Scientist: A phenylalanine stands out among the charged side chains on one helix of our target, a response regulator from Methylobacteriaceae.

The target sequence is: MGQATPPARTALVVEDDRALRNLAAAVLEETDLRVVEADSGEEALFHLRSHASEVALIFADVRLPCILDGVDLARAVSTRWPWIKLLVTSGDPGDRIEHLPAGATYLQKPWRSIDVLKAAEQAAGGR

The starting minibinder is: QYSEKEREEGVSVFLKHFDELPDDESERFAKRFLYVVRRFVASGEKSAEALSEALSEFFEAVRAQ

Folding the sequences together gives this model.
């Protein structure tokens, strides 16, 4: 049975470290979500301007290059595209996690693949 | 060193310009925009005013094309 309009099916991974980005992508590729990668918050936002309706989940590091960190990114997304599940990770408990938008999930590094997979299931199934 | 207020102003300046971009050229704008932002950050300039000027000049040049 085909669908005329599929549900949001993309997980957007936002991480500037190539090894961590590849690891996060590999975990998410075990789900039904298509994986798109960005190496900065600004790059992620530009992708979303054209593709946000396809995105169910963003998995972002707090520490990102350029201007926006992952908290800035999460807040910008929550006001513009509130259906997108936000999963944010950091290695420093003193990072700005208290400023995350309501409903965002924080994972302290090192994160476990099971926690990422649970968030992906919620994003894919809880629309 | 920048203050938290200066950082927040830089984010606000970026998002204002981001929200004003024409929808029909987003991918082309993304590459050029990121180039400008990365050069600004690499220069060590921390002023939100300087960032606003750099982004405004970029967007004016893009709109003129």
């Amino acid at each position: 049975m085909g669908q005329a309009t599929p549900p949001a099916r993309t997980a957007l991974v936002v991480e500037d470290d190539r090894a961590l980005r590849n690891l996060a992508a590999a975990v998410l590729e075990e789900t039904d979500l298509r994986v798109v990668e960005a190496d900065s918050g600004e790059e992620a936002l530009f992708h979303l301007r054209s593709h946000a309706s396809e995105v169910a989940l963003i998995f972002a590091d707090v520490r990102l290059p350029c201007i926006l960190d992952g908290v800035d990114l999460a807040r910008a997304v929550s006001t513009r595209w509130p259906w997108i599940k936000l999963l944010v990770t950091s290695g420093d408990p003193g990072d700005r996690i208290e400023h995350l938008p309501a409903g965002a999930t924080y994972l302290q590094k090192p994160w476990r693949s099971i926690d990422v997979l649970k968030a992906a299931e919620q994003a894919a199934g809880g629309r | 060193q920048y203050s938290e207020k200066e950082r927040e102003e830089g984010v606000s300046v970026f998002l204002k310009h981001f929200d004003e971009l024409p929808d029909d050229e987003s991918e082309r704008f993304a590459k050029r925009f990121l180039y400008v932002v990365r050069r600004f950050v690499a220069s060590g300039e921390k002023s939100a005013e300087a960032l606003s000027e750099a982004l405004s000049e970029f967007f004016e040049a893009v709109r003129a094309q």

Colleague: That is target Phe46, which meets the binder's first two helices. All structures and binding effects here are computed estimates, untested by experiment.

Scientist: Do the binder mutations p.Glu4Pro, p.Leu15Phe and p.Ser26Ile undermine what the starting design does well?

Colleague: No, they are predicted to build on it, giving a new running best. On helix 1, Leu15 touches target Ala76, while the larger Phe15 also reaches Leu45, Leu68 and Arg80. Ile26 trades a hydrogen bond to target Arg49 for packing, and Pro4 gives up a salt bridge to target Arg96. Added nonpolar contact may outweigh those losses.

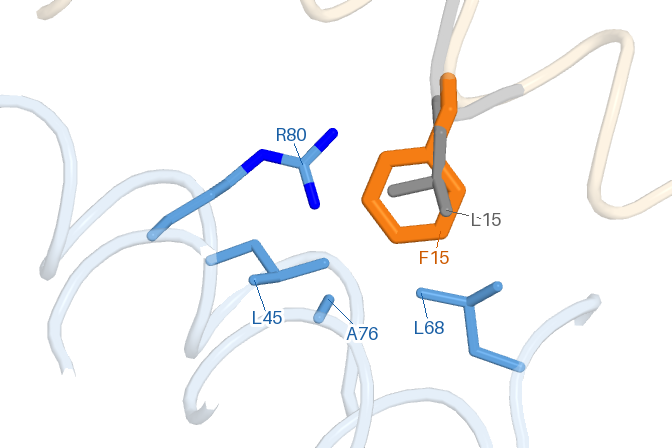
Binder p.Leu15Phe, old side chain gray and new orange, with target Leu45, Leu68, Ala76 and Arg80 in blue. These views use one predicted model apiece and draw its polar contacts as dashes; a bond that most other predictions lack is treated as absent in the text.

Scientist: Are p.Phe14Asn, p.Ala30Phe and p.Leu34Arg likely to strengthen binding?

Colleague: No, they are expected to weaken it greatly. Phe14 normally rests against target Glu42, Leu45 and Leu68, and Leu34 against target Phe46. Polar replacements may spoil that packing, but the mutant cannot be placed reliably.

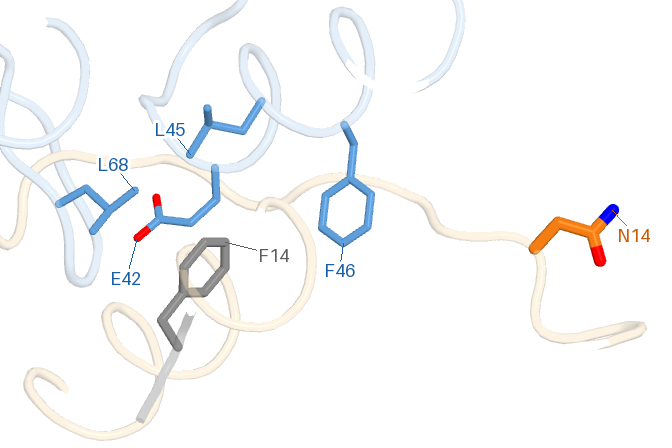
Binder p.Phe14Asn, overlaid on the earlier pose, with target Glu42, Leu45, Phe46 and Leu68.

Scientist: Explain whether the mutant with p.Gly10Asn, p.Ala30Gln and p.Glu45Ala gains or loses affinity.

Colleague: It gains predicted affinity and becomes the running best, though the contacts don't show why. Position 10 still grazes target Ile67, position 30 still meets target Phe46, and binder loop position 45 has no lasting partner.

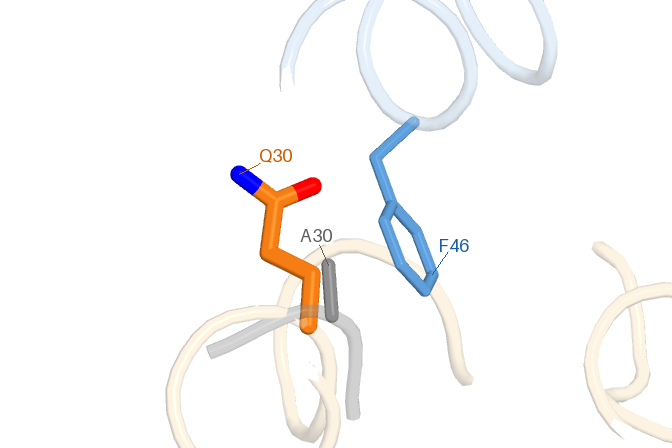
Binder p.Ala30Gln with target Phe46.

Scientist: Do p.Tyr2Trp, p.Glu27Pro and p.Ala50Val undermine the running best?

Colleague: No, the mutant keeps pace in the predictions, but isn't carried forward. Either ring at position 2 lies against target Ile67, and the other two positions make no stable target contact.

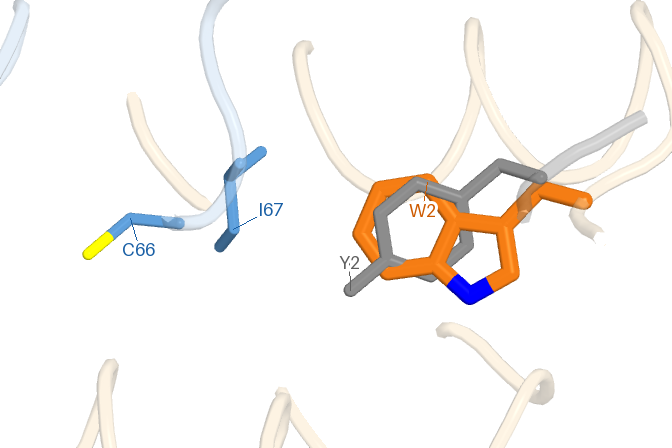
Binder p.Tyr2Trp with target Cys66 and Ile67.

Scientist: Should p.Asn10His, p.Asp19Thr and p.Phe33Trp strengthen binding?

Colleague: No, predicted binding is far weaker. Trp33 extends beyond target Phe46 to Glu42 and Ile67, but binder Leu34 loses contact with that phenylalanine, and Thr19 forfeits a salt bridge to target Arg80. Crowding and lost charge pairing could both contribute.

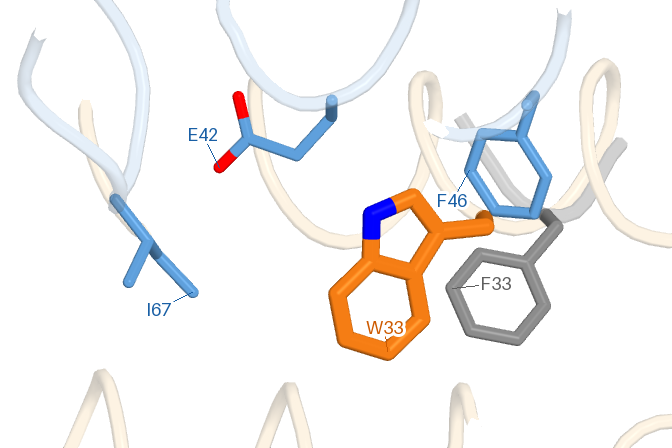
Binder p.Phe33Trp with target Glu42, Phe46 and Ile67.

Scientist: Is affinity gained or lost with p.Arg28Glu, p.Gln30Tyr and p.Glu57Asp?

Colleague: Lost, by prediction. Tyr30 touches target Phe46 as glutamine does, and the other positions lack steady target partners, so contacts leave this unexplained. Reversing the charge at 28 might be unfavorable near an acidic surface.

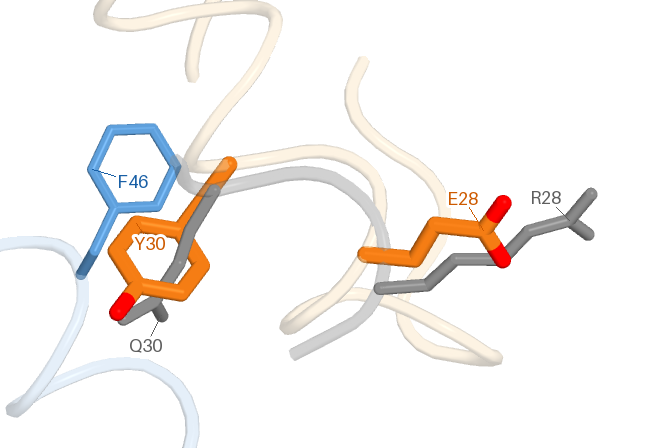
Binder p.Gln30Tyr and p.Arg28Glu with target Phe46.

Scientist: Do p.Ile26Thr, p.Glu27Pro and p.Gln30Arg undercut the running best?

Colleague: Yes, modelled binding weakens. Ile26 covers target Phe46 and Arg49, whereas the smaller, more polar threonine holds neither, which may explain the decline. Arg30 keeps the contact with target Phe46.

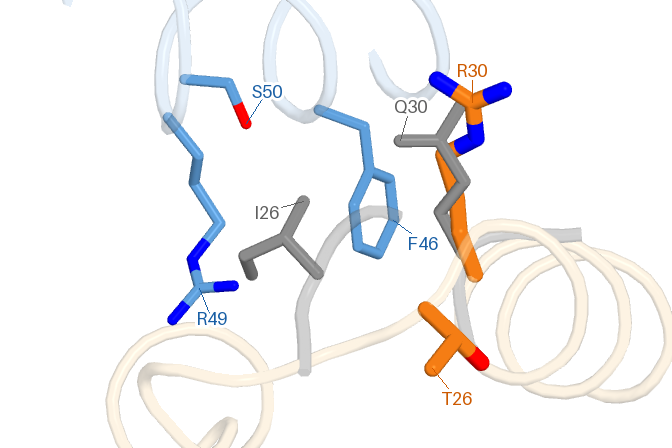
Binder p.Gln30Arg and p.Ile26Thr with target Phe46, Arg49 and Ser50.

Scientist: Are p.Val11Asn, p.Arg38Lys and p.Phe40Met likely to tighten binding?

Colleague: No, a large loss is predicted. Asn11 stays against target Leu68 and adds a hydrogen bond to Asp72. But Lys38, though still positive, drops the salt bridge to target Asp39, and Met40 leaves target Ile67. The new bond apparently cannot compensate.

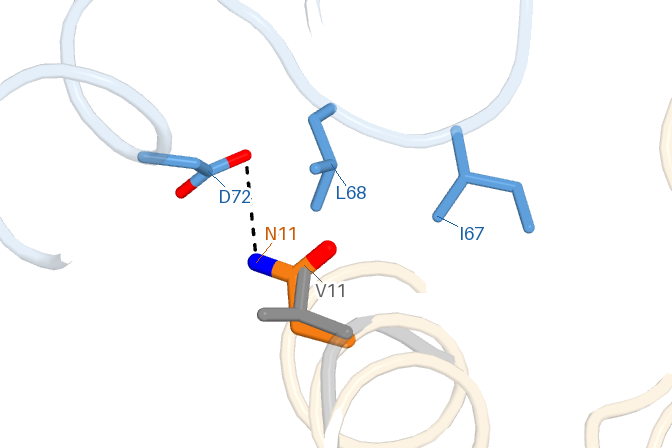
Binder p.Val11Asn with target Ile67, Leu68 and Asp72.

Scientist: Explain which way affinity moves with p.Phe14Trp, p.Leu34His and p.Leu51Trp.

Colleague: Computed affinity falls sharply. Trp14 exchanges target Leu45 for Phe46, and His34 replaces packing against target Glu42 and Phe46 with a backbone hydrogen bond to Glu43. On helix 3, Trp51 reaches target Cys66 while binder Val41 loses it. The bulkier rings may distort the fit.

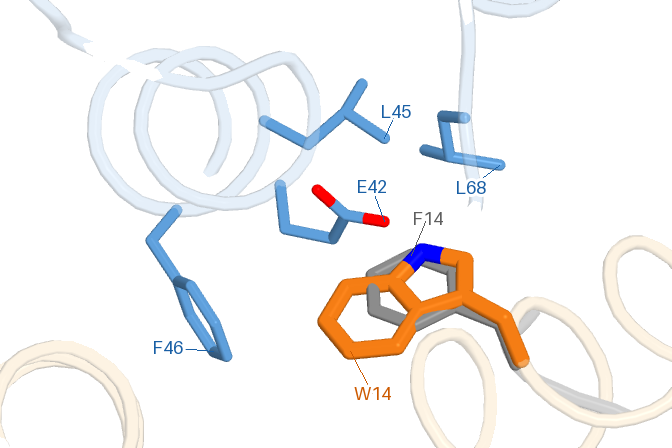
Binder p.Phe14Trp with target Glu42, Leu45, Phe46 and Leu68.

Scientist: Do p.Arg38Thr, p.Phe40Ile and p.Val41Asn undermine the interface?

Colleague: Yes, severely, in the model. This end of helix 2 lets go, losing its salt bridge to target Asp39 and its packing against the target loop at Cys66 and Ile67. That suggests it serves as an anchor.

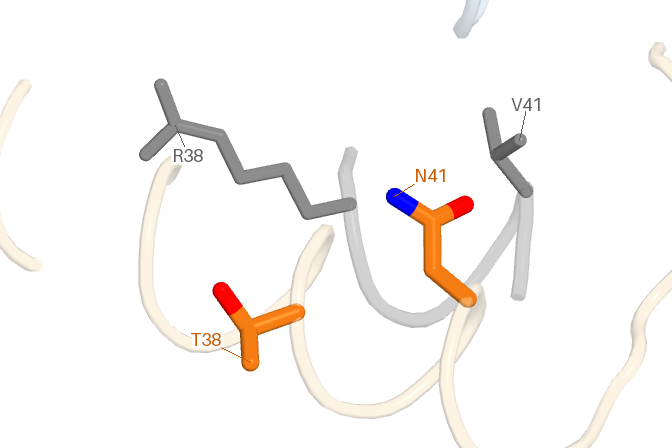
Binder p.Val41Asn and p.Arg38Thr, with the old binder overlaid on the new pose and no target residue near enough to draw.

Scientist: Would p.Leu21Phe, p.Leu34Ile and p.Val41Asn strengthen binding?

Colleague: No, it is expected to be much weaker. Phe21 and Ile34 both retain target Phe46, but Asn41 keeps only target Cys66 and loses Ile67. An amide probably suits that nonpolar loop poorly, although its effect isn't isolated.

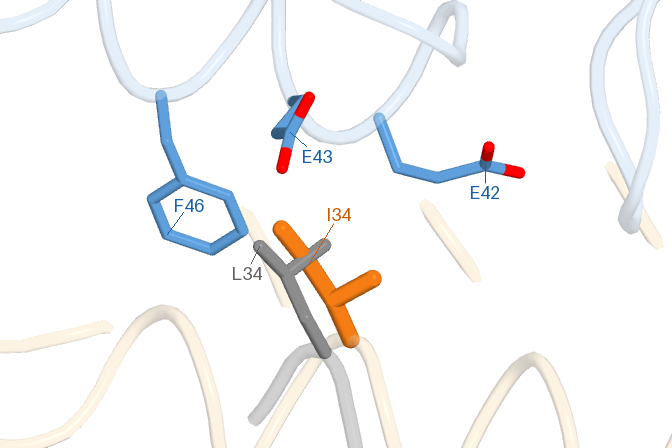
Binder p.Leu34Ile with target Glu42, Glu43 and Phe46.

Scientist: Does the mutant with p.Phe14Val, p.Ile26Lys and p.Phe40Asp gain or lose affinity?

Colleague: It loses heavily in the prediction, with no trustworthy bound arrangement. Plausibly, valine underfills the space by target Leu45 and Leu68, lysine repels target Arg49, and aspartate cannot replace a ring against target Ile67.

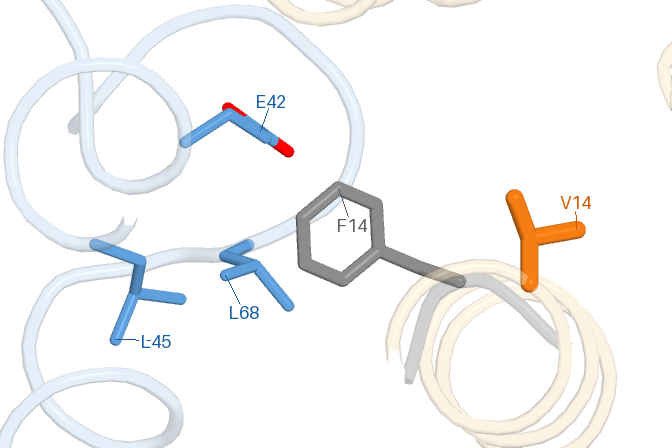
Binder p.Phe14Val, overlaid on the earlier pose, with target Glu42, Leu45 and Leu68.

Scientist: Do p.Phe15Gln, p.Phe18Gln and p.Leu51Phe undermine what the running best does well?

Colleague: Yes, predicted binding suffers greatly. Gln15 only brushes target Leu45 and Ala76. Gln18 hydrogen-bonds to the target's Leu45 backbone but stops packing against Arg49, while Phe51 retains target Ile67. Removing both rings from helix 1 probably sacrifices too much nonpolar burial.

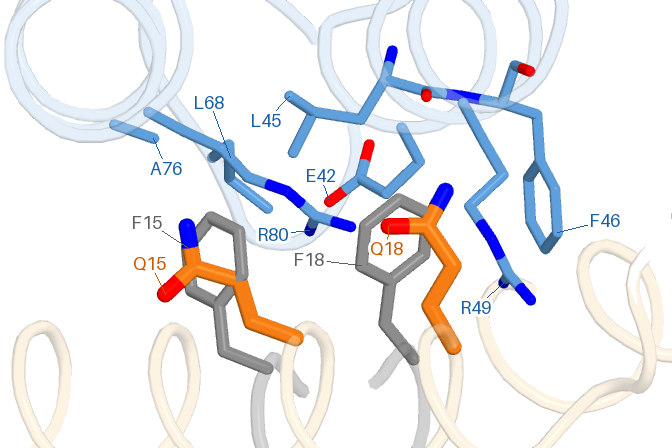
Binder p.Phe18Gln and p.Phe15Gln with target Leu45, Phe46, Arg49, Leu68, Ala76 and Arg80.

Scientist: Are p.Phe15His, p.Gln30Ala and p.Leu34Ile likely to strengthen binding?

Colleague: No, the prediction is roughly neutral, and the running best stays. His15 merely skims the patch Phe15 fills, while Ala30 and Ile34 retain target Phe46. New packing, including binder Phe18 against target Arg80, may compensate.

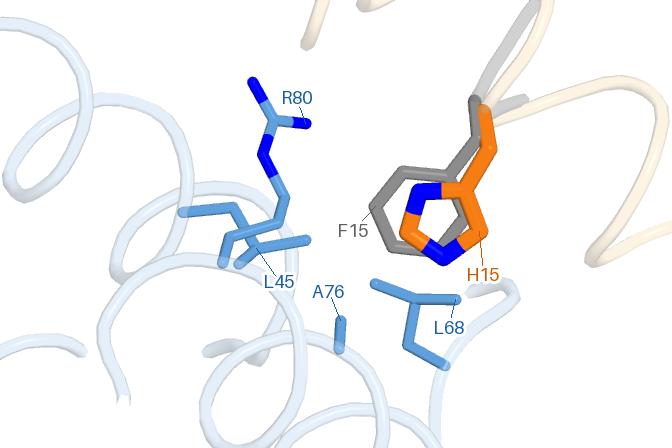
Binder p.Phe15His with target Leu45, Leu68, Ala76 and Arg80.

Scientist: Explain whether affinity rises or falls with p.Arg7Tyr, p.Phe14Leu and p.Leu34Arg.

Colleague: Predicted affinity falls steeply, and the mutant's placement is uncertain. Tyrosine cannot reproduce Arg7's salt bridges to target Asp69 and Asp72, and the other mutations may disrupt packing around target Glu42.

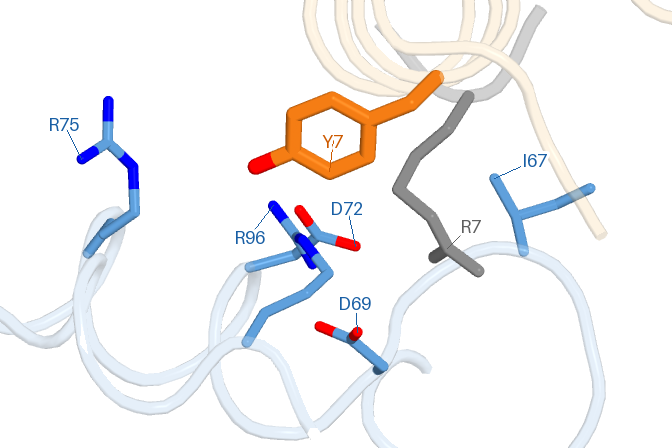
Binder p.Arg7Tyr, overlaid on the earlier pose, with target Ile67, Asp69, Asp72, Arg75 and Arg96.

Scientist: Do p.Leu21Met, p.Phe33Tyr and p.Leu51Gln compromise the running best?

Colleague: Yes, modelled binding is far poorer. Tyr33 adds a hydrogen bond to target Glu42, but binder Met21 and Leu34 lose target Phe46, and Gln51 releases target Ile67. Lost packing seems to outweigh the polar gain.

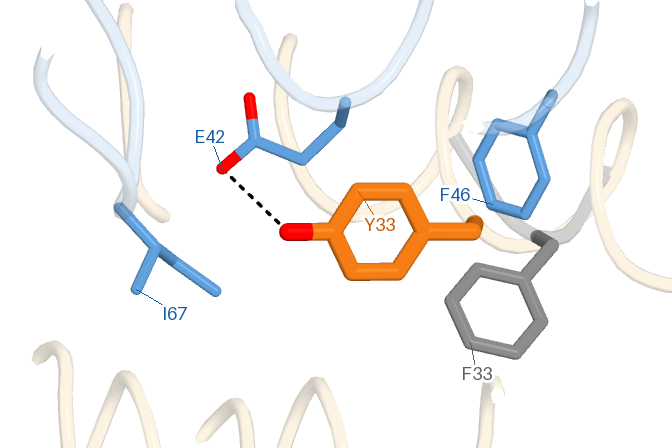
Binder p.Phe33Tyr with target Glu42, Phe46 and Ile67.

Scientist: Is stronger binding likely with p.Val11Leu, p.Phe33Val and p.Val41Glu?

Colleague: No, much weaker binding is predicted. Leu11 adds contact with target Asp72, and Val33 still touches target Phe46. Glu41 hydrogen-bonds to the target's Cys66 backbone but loses Ile67. Charge beside that loop, or the missing ring at 33, may be costly.

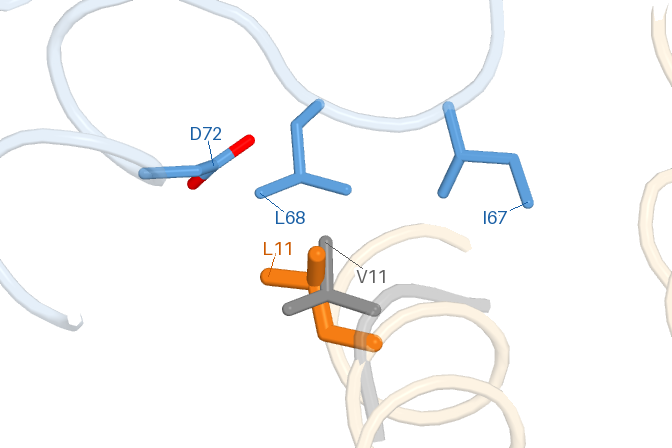
Binder p.Val11Leu with target Ile67, Leu68 and Asp72.

Scientist: Which design is best overall?

Colleague: The one carrying p.Glu4Pro, p.Gly10Asn, p.Leu15Phe, p.Ser26Ile, p.Ala30Gln and p.Glu45Ala, predicted to bind far better than the start.

Its sequence is: QYSPKEREENVSVFFKHFDELPDDEIERFQKRFLYVVRRFVASGAKSAEALSEALSEFFEAVRAQ

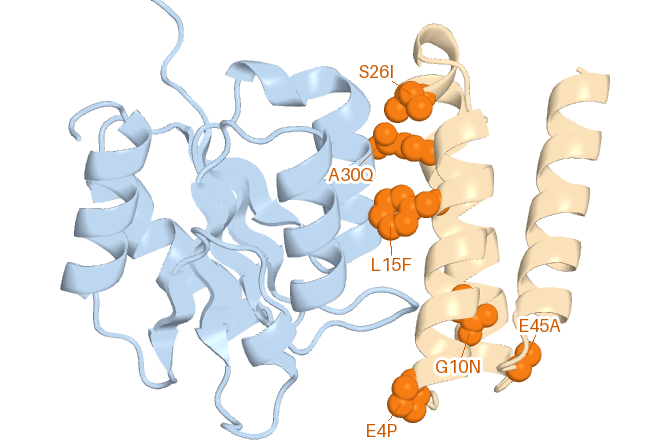
The final complex, target pale blue and binder pale orange, with side chains that differ from the start as orange spheres.

Scientist: What does this target want from a binder?

Colleague: The predictions favor a nonpolar center edged with salt bridges, though grouped mutations make individual roles inferences. Binder Phe14, Phe15 and Phe18 cover the patch around target Leu45 and Leu68. Binder Leu21, Ile26, Phe33 and Leu34 surround target Phe46, while binder Phe40, Val41 and Leu51 hold target Ile67. At the rim, binder Arg7 and Arg38 pair with target aspartates, and binder Asp19 and Asp23 with target arginines.

Histidine at 15, alanine at 30 and isoleucine at 34 appear tolerable together. The predictions argue against replacing Phe14 or Phe33, even with other rings, putting polar side chains at 34 or 41, or surrendering packing and salt bridges for an extra hydrogen bond.